The target is TNF receptor-associated factor 6-A-like from Hydra vulgaris.

Target sequence: MESSDLEKYGGYNAQFLHELLDDYECPVCSMALREPVLTLCGHRLCFSCSEEIKKRNYGVLVCPLDKTILNSEKVFPDKFTERAILQLKVKCDNFLKSCQWTGELKTIN

Starting antibody Fv, numbered sequentially along each chain: VH: EVQLVQSGAEVKKPGDSLKISCKGSGYTFTHYWIGWVRQKPGKGLEWMGIISPSGRYTRYSPSSLGQVSISVDKSISTAYLQWSSLKASDTAMYYCARLLEKFYAPGFPIIYGYWGQGTLVTVSS VL: QSVLTQPPSVSAAPGQKVTISCSGSNSNIGSNSVSWYQQLPETAPKLLIYEDNKRPSGIPDRFSGSKSGTSATLGITGLQTGDEADYYCGTLDSSGDYDVFGTGTKVTVL

Backbone model:
């Protein structure tokens, strides 16, 4: 494995008790949104995924769904979505085998 | 160890339906996009499309759009390539491949780090 | 859709160096990183080079990649009989929307 930033960006790696809403899935990393940002074109992605797009695109953020060029005035922290995701119920990695714990995502992060 | 294991070779007739599979193991399936690449007899590699590991997002090459369907069943870590009506021109080796990194966005090149062994599909009358 | 053109074949004796070109345009190779894949006879492709010149773990340094303008180049030094294979470049097409592979190059060891 290249010693890259693969583990330094992306959403939450968790087993959700219920199916994740479509709006809570990051289109870049396909995981639950971590520190979500909302674009003026109406799309969400993880903050760290937006930074990774900029890193790979000469400092220019483009929307991962429609390629709209986004400057800082067109991207907003989405605290409402962040809180909603942190309140989602998750289960431990070995839920059916050795662990029956469930709890809110924020309690394991 | 990352592995992509594809379903076995198929011999079909024009008009038949077909669904071939690609099962991933040795990694977290839900973190990486899966692409499909075909290789017609004696020809080079041709990109067909790509799907997010959740199955929510797909992109198709112009030649594949409307001709084939890409899907995922994440509960069993498996991607699929499916035809409703095969043509003789669909005769090819079909590879699934996992991206090197979990990052994918339109406008960025696809880098296939791991490949399945291929599924030979032969369509003849 | 754009075409990434490679020579159909190259050949050299064991121990020699070969280079394989991948010719495109400003809108594909000129704007996007290039990958290279090796396909040994009757096997699946294998990643050799990504991001123009990086090698994944397990690829020996006698394989190298470079890019200049609208052309990318794969170099193989110390040619071995086990290097007989087809080699493909890959990048985005000129629209930036689709992935494409080059036409392929067969390497023959004399």
């Amino acid at each position: 494995m290249e010693s890259s930033d693969l583990e330094k960006y992306g959403g939450y790696n968790a087993q959700f008790l219920h199916e994740l809403l479509d709006d809570y899935e990051c289109p870049v990393c396909s995981m639950a949104l971590r520190e979500p940002v909302l674009t003026l074109c109406g799309h969400r992605l993880c903050f760290s995924c937006s930074e990774e797009i900029k890193k790979r695109n000469y400092g220019v953020l483009v929307c991962p769904l429609d390629k709209t060029i986004l400057n800082s005035e067109k991207v907003f922290p989405d605290k409402f979505t962040e809180r909603a995701i942190l309140q989602l119920k998750v289960k431990c990695d070995n839920f059916l085998k050795s662990c029956q714990w469930t709890g809110e995502l924020k309690t394991i992060n | 160890e990352v592995q992509l294991v594809q379903s076995g070779a198929e011999v079909k007739k024009p008009g038949d339906s077909l669904k071939i599979s690609c099962k991933g193991s040795g990694y977290t399936f839900t973190h990486y996009w899966i692409g499909w690449v075909r290789q017609k007899p004696g020809k080079g590699l041709e990109w067909m499309g790509i799907i997010s590991p959740s199955g929510r997002y797909t992109r198709y090459s112009p030649s594949s759009l409307g001709q084939v369907s890409i899907s995922v069943d994440k509960s069993i870590s498996t991607a699929y390539l499916q035809w409703s009506s095969l043509k003789a021109s669909d005769t090819a080796m079909y590879y699934c491949a996992r991206l090197l990194e979990k990052f994918y966005a339109p406008g960025f090149p696809i880098i296939y780090g791991y490949w399945g062994q291929g599924t030979l599909v032969t369509v003849s009358s | 859709q754009s075409v990434l053109t490679q020579p159909p074949s190259v050949s050299a004796a064991p121990g020699q160096k070969v280079t394989i070109s991948c010719s495109g345009s400003n809108s594909n190779i000129g704007s996007n990183s290039v990958s290279w894949y090796q396909q040994l006879p009757e096997t699946a492709p294998k990643l050799l080079i990504y991001e123009d010149n990086k090698r994944p773990s397990g690829i020996p340094d006698r394989f190298s990649g470079s890019k200049s303008g609208t052309s990318a180049t794969l170099g193989i030094t110390g040619l071995q009989t086990g290097d007989e294979a087809d080699y493909y470049c890959g990048t985005l097409d000129s629209s930036g929307d689709y992935d494409v592979f080059g036409t392929g190059t067969k390497v023959t060891v004399l």

Every structure and binding outcome here is a computer prediction, not a measurement.

After VH H31Y + VH E101V + VL D97R, the binder is predicted to hold the target more loosely than the starting design does. Tyr31 keeps the histidine's contacts with target Asn13 and Met31, but the other mutations remove salt bridges, from VH Glu101 to target Arg56 and from VL Asp97 to target Lys67. Losing those charge pairs is the likely cost, though the mutations can't be separated here.

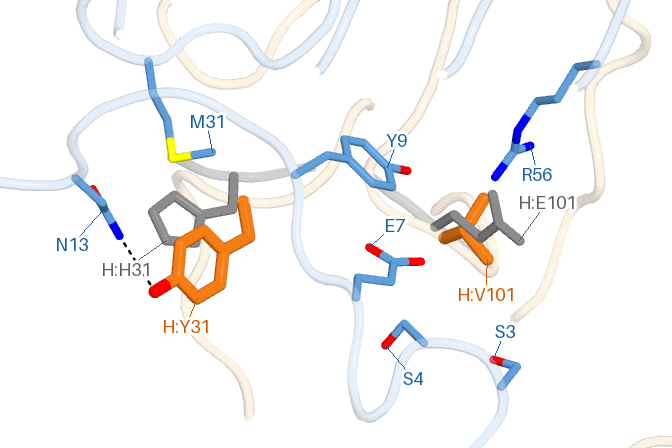
VH H31Y + VH E101V near target Asn13, Met31 and Arg56, with old side chains in gray, new ones in orange and target residues in blue. The close-ups each come from a single predicted structure, whose polar contacts are dashed; the text counts only contacts that most of the models share.

For this binder, VH F108I helps predicted binding, and the variant becomes the current lead. In CDR-H3, Phe108 lay against target Ile53, Arg56 and Asn57, while the smaller isoleucine keeps only Arg56. However, VH Ala105 now reaches target Ile53, VH Leu100 meets target Met1, and the backbone of VL Ser31 hydrogen-bonds to target Tyr58. Less bulk may let the surrounding loops settle closer.

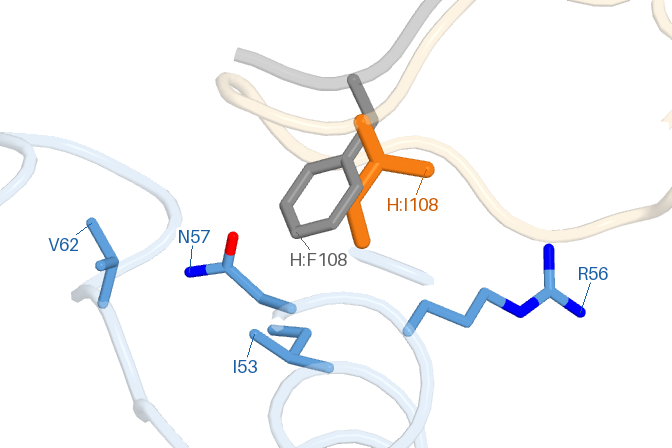
VH F108I with target Ile53, Arg56, Asn57 and Val62.

If the binder takes on VH T30Y + VH I108D + VL Y50T, its engagement with the target will likely be severely impaired. No reliable pose emerges, so the new contacts are unknown. VH Thr30 and VL Tyr50 only grazed the target, whereas Ile108 rested against target Arg56. Putting a charge at that greasy contact may hurt, but any of the mutations could be responsible.

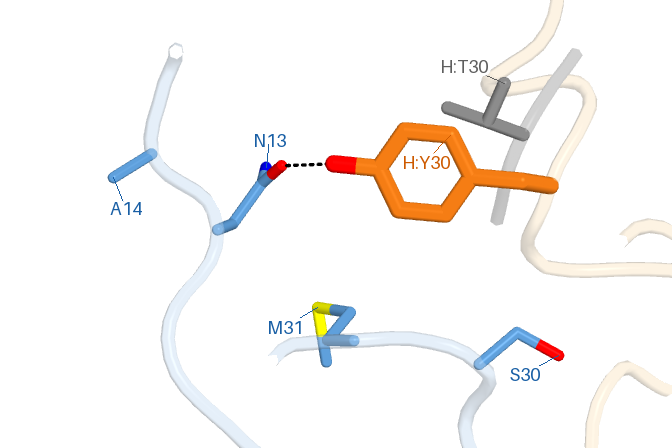
VH T30Y with target Asn13, Ala14, Ser30 and Met31.

With VH R56F installed, the binder is expected to be inferior to the current lead. This CDR-H2 arginine both leans on target Asp22 and forms a salt bridge with it. Phenylalanine still touches the aspartate but cannot pair with its charge, which suggests that this acidic patch wants a positive partner.

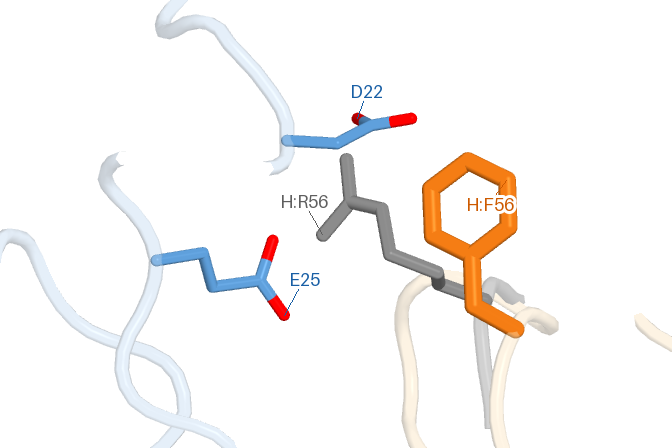
VH R56F with target Asp22 and Glu25.

The predicted effect of VH P53L + VH Y57S + VH L100A on binding is strongly negative, and the complex cannot be placed with confidence. In the current lead, Pro53 sits against target Ser30, Tyr57 covers target Pro27 and Leu65, and Leu100 touches target Met1. Serine and alanine offer much less nonpolar surface, and leucine frees a backbone that proline restrained, so the damage could have several sources.

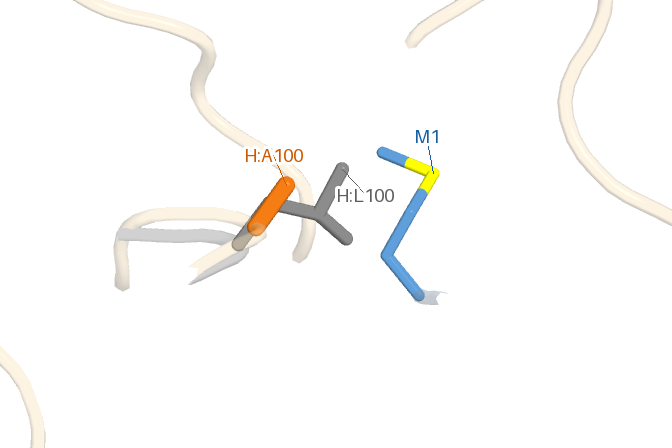
VH L100A with target Met1.

After VH I110P, the modelled binder grips the target about as tightly as the current lead does. Neither residue makes lasting contact with the target from this CDR-H3 position. VH Leu100 slips off target Met1 at little apparent cost. The mutation is not kept.

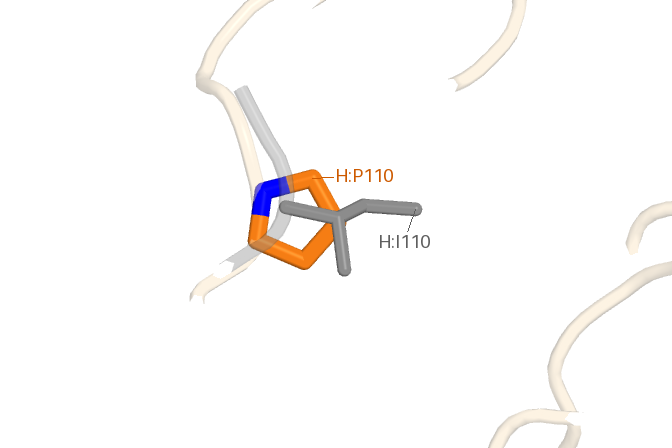
VH I110P, with no target residue close enough to draw.

For this binder, VH K102A is predicted to be binding-neutral. The CDR-H3 lysine lay against target Met31, while alanine only brushes target Asp5, Tyr9 and Cys29. The long, charged side chain seems dispensable, but trimming it brings no gain, and the current lead stands.

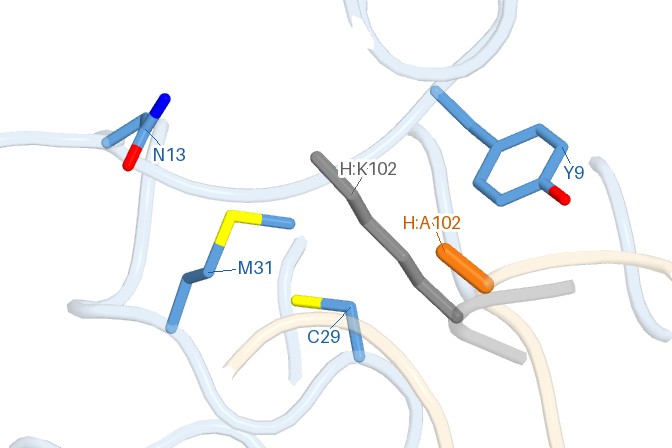
VH K102A with target Tyr9, Asn13, Cys29 and Met31.

If the binder takes on VL G96M, its engagement will likely be preserved. This CDR-L3 position has no stable contact with the target as either glycine or methionine. Elsewhere, VH Ile108 picks up target Asn57 and VH Trp33 loses its hydrogen bond to target Ser30, among other small shifts. The mutation is left behind.

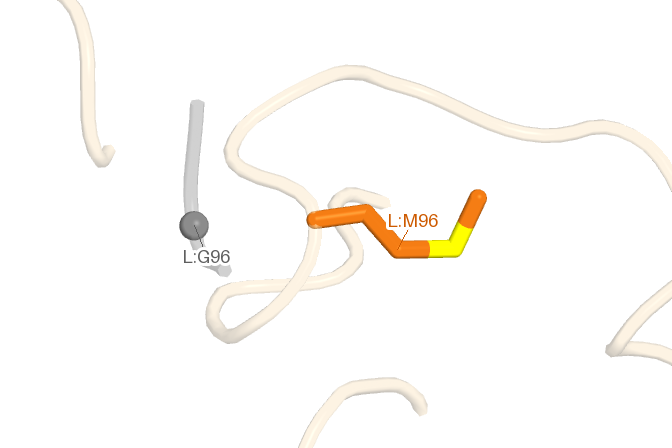
VL G96M, with the old binder laid onto the new pose and no target residue close enough to draw.

With VH K102N installed, the model predicts a superior binder, which becomes the current lead. Asparagine gives up the lysine's packing against target Met31 for glancing contacts with target Tyr9, Val28, Cys29 and Met31, and VH His31 loses its hydrogen bond to target Asn13. The contacts don't explain the gain. Since alanine was neutral, removing the charge is probably not the whole story.

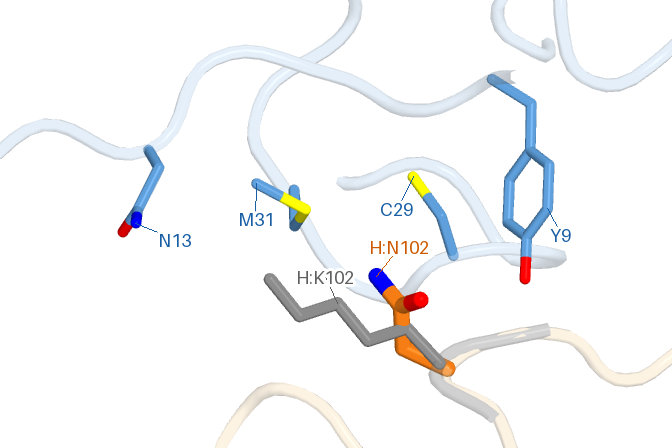
VH K102N with target Tyr9, Asn13, Cys29 and Met31.

The computed effect of VH Y57R + VH L99P + VL D97R on binding is strongly negative, leaving no trustworthy pose. Arginine replaces both the ring that covered target Pro27 and Leu65 and the aspartate that paired with target Lys67. Leu99 had no persistent target contact, but proline there could distort the base of CDR-H3. The blame can't be assigned to any one mutation.

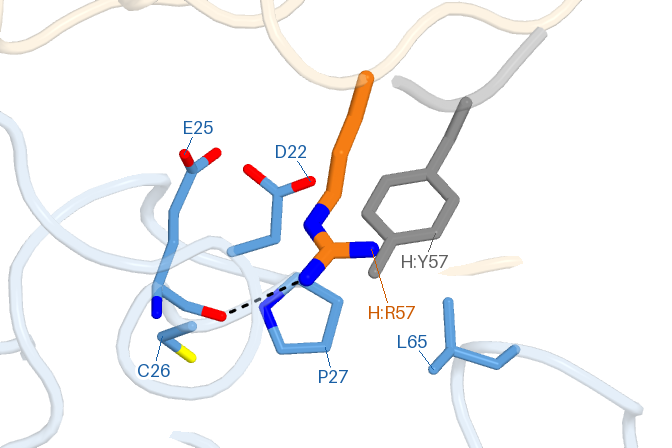
VH Y57R with target Asp22, Glu25, Cys26, Pro27 and Leu65.

After VL D97R alone, the binder is predicted to hold on far more loosely than the current lead does. The salt bridge to target Lys67 gives way to positive charges sitting close together, and VH Arg56 also loses its salt bridge to target Asp23. With the surrounding loops as they are, repulsion from the lysine is the natural explanation.

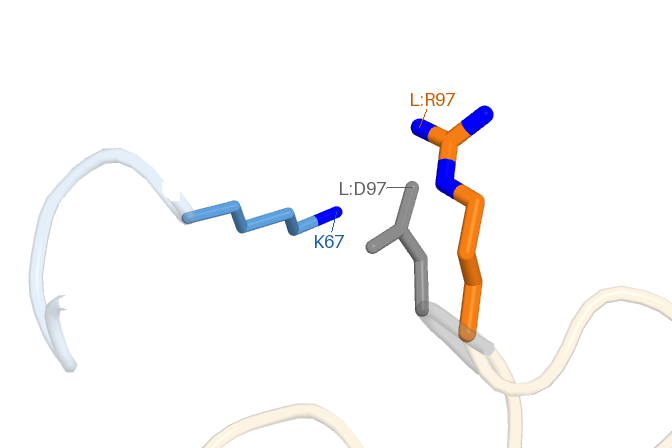
VL D97R with target Lys67.

For this binder, VH P53I hinders predicted binding. Proline fits against target Ser30, while isoleucine scarcely reaches it. New hydrogen bonds from VH Trp33 and Tyr57 to the target backbone do not make up the difference. Proline's compact ring may matter both for the fit and for the shape of CDR-H2.

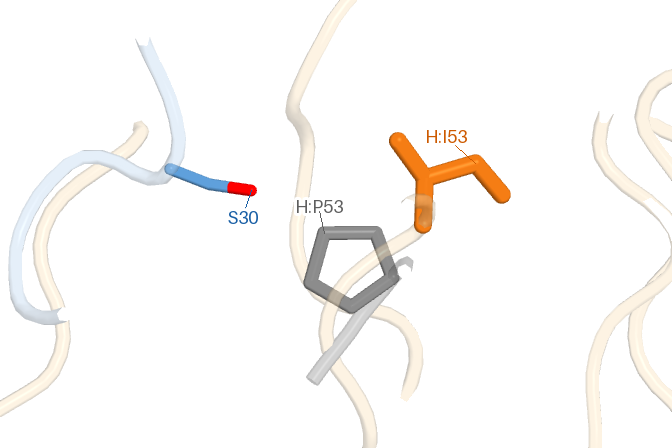
VH P53I with target Ser30.

If the binder takes on VH L100R + VH P106V + VL D97R, its engagement will likely be enhanced, and this variant becomes the current lead. Position 100 has no steady target contact before or after. Unlike proline, valine has a backbone NH to donate, and Val106 forms a backbone-to-backbone hydrogen bond with target Pro64, keeps the contacts with Pro64 and Lys67, and adds Leu65.

VL Arg97, so costly alone, now hydrogen-bonds to the backbone of target Asp66 and lies along Lys67. VH Trp33 also gains a hydrogen bond to the backbone of target Pro27. A reseated CDR-H3 may give the arginine a better position, though this variant alone can't apportion the credit.

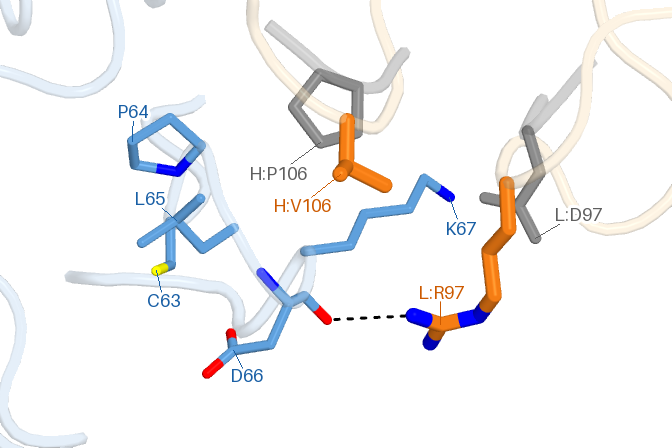
VH P106V + VL D97R with target Cys63, Pro64, Leu65, Asp66 and Lys67.

With VH E101Y installed, the binder is expected to be far inferior to the current lead. The salt bridge to target Arg56 disappears, and tyrosine instead hydrogen-bonds to the backbone of target Leu6 and Tyr9 and nestles against Val28 and Cys29. The pose shifts, breaking the backbone hydrogen bond between VH Tyr104 and target Val28. As the earlier valine variant hinted, glutamate probably anchors the loop in a way that other contacts don't replace.

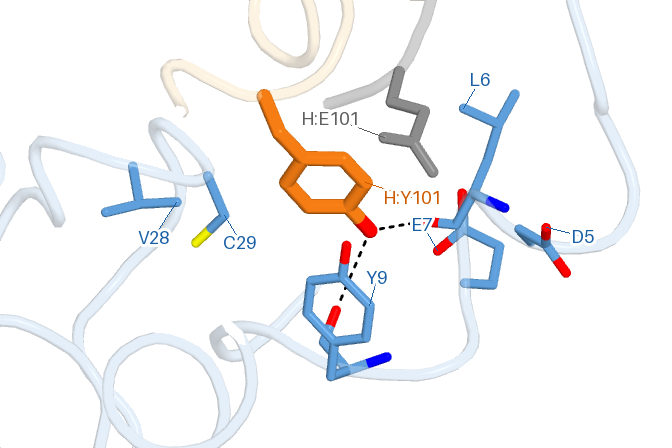
VH E101Y near target Leu6, Tyr9, Val28 and Cys29, with the old binder laid onto the new pose.

The predicted effect of the reversion VH V106P on binding is strongly negative. Proline still touches target Pro64 and Lys67 but loses the backbone hydrogen bond and the contact with Leu65. VL Arg97 lets go of target Asp66 and again faces the like charge of Lys67. This isolates Val106 as important to the current lead, and suggests that Arg97 depends on it.

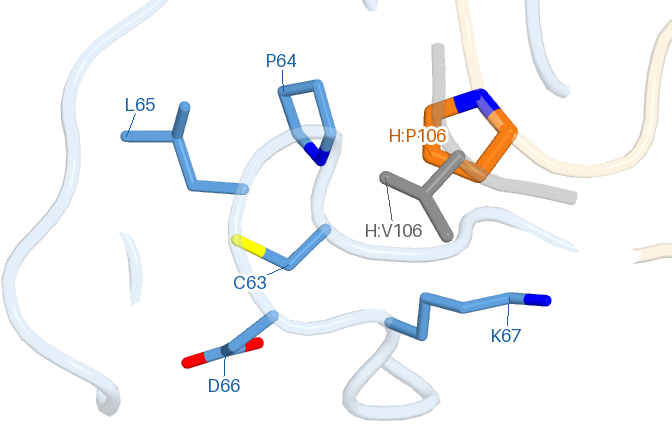
VH V106P with target Cys63, Pro64, Leu65, Asp66 and Lys67.

The best design overall carries VH L100R + VH K102N + VH P106V + VH F108I + VL D97R, and is predicted to bind far better than the starting design, with a confidently modelled interface.

Final sequence: VH: EVQLVQSGAEVKKPGDSLKISCKGSGYTFTHYWIGWVRQKPGKGLEWMGIISPSGRYTRYSPSSLGQVSISVDKSISTAYLQWSSLKASDTAMYYCARLRENFYAVGIPIIYGYWGQGTLVTVSS VL: QSVLTQPPSVSAAPGQKVTISCSGSNSNIGSNSVSWYQQLPETAPKLLIYEDNKRPSGIPDRFSGSKSGTSATLGITGLQTGDEADYYCGTLDSSGRYDVFGTGTKVTVL

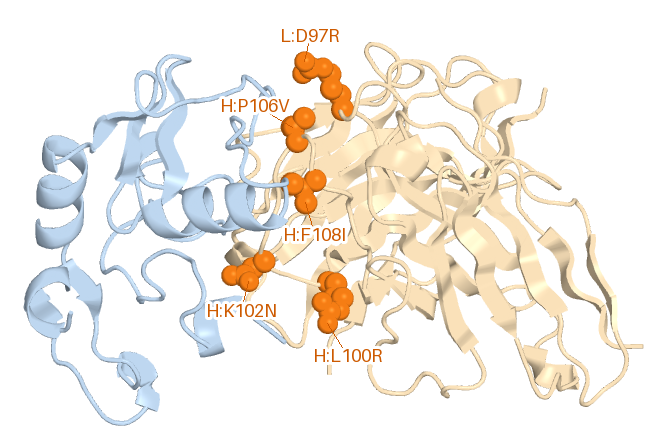
The whole final complex, with the target in pale blue, the binder in pale orange and the side chains that differ from the start as orange spheres.

Against this target, the predictions favor matched charges: glutamate at VH 101 for target Arg56, and arginine at VH 56 for target Asp22 and Asp23. They favor valine over proline at VH 106, where a free backbone NH and a small nonpolar side chain suit target Pro64 and Leu65. Isoleucine beats phenylalanine at VH 108, beside target Arg56 and Asn57. Proline is preferred at VH 53, against target Ser30, and asparagine at VH 102, for reasons that remain unclear.

The modelled interface also rests on aromatic residues, none of them tested by a single mutation. VH Phe103 lies among target Tyr9, Val28, Glu52, Ile53 and Arg56, and VH Tyr57 covers target Pro27 and Leu65. VH Trp33 hydrogen-bonds to target Pro27 and Ser30, and VH Tyr104 pairs its backbone with that of target Val28.

The predictions argue against trading the VH 56 or VH 101 salt bridges for aromatic bulk, and offer no gain from the swaps tried at VH 110 and VL 96, which stay clear of the target. Facing target Lys67, VL 97 is best kept as aspartate when VH 106 is proline, since arginine there is favored only in the design that also carries VH Val106.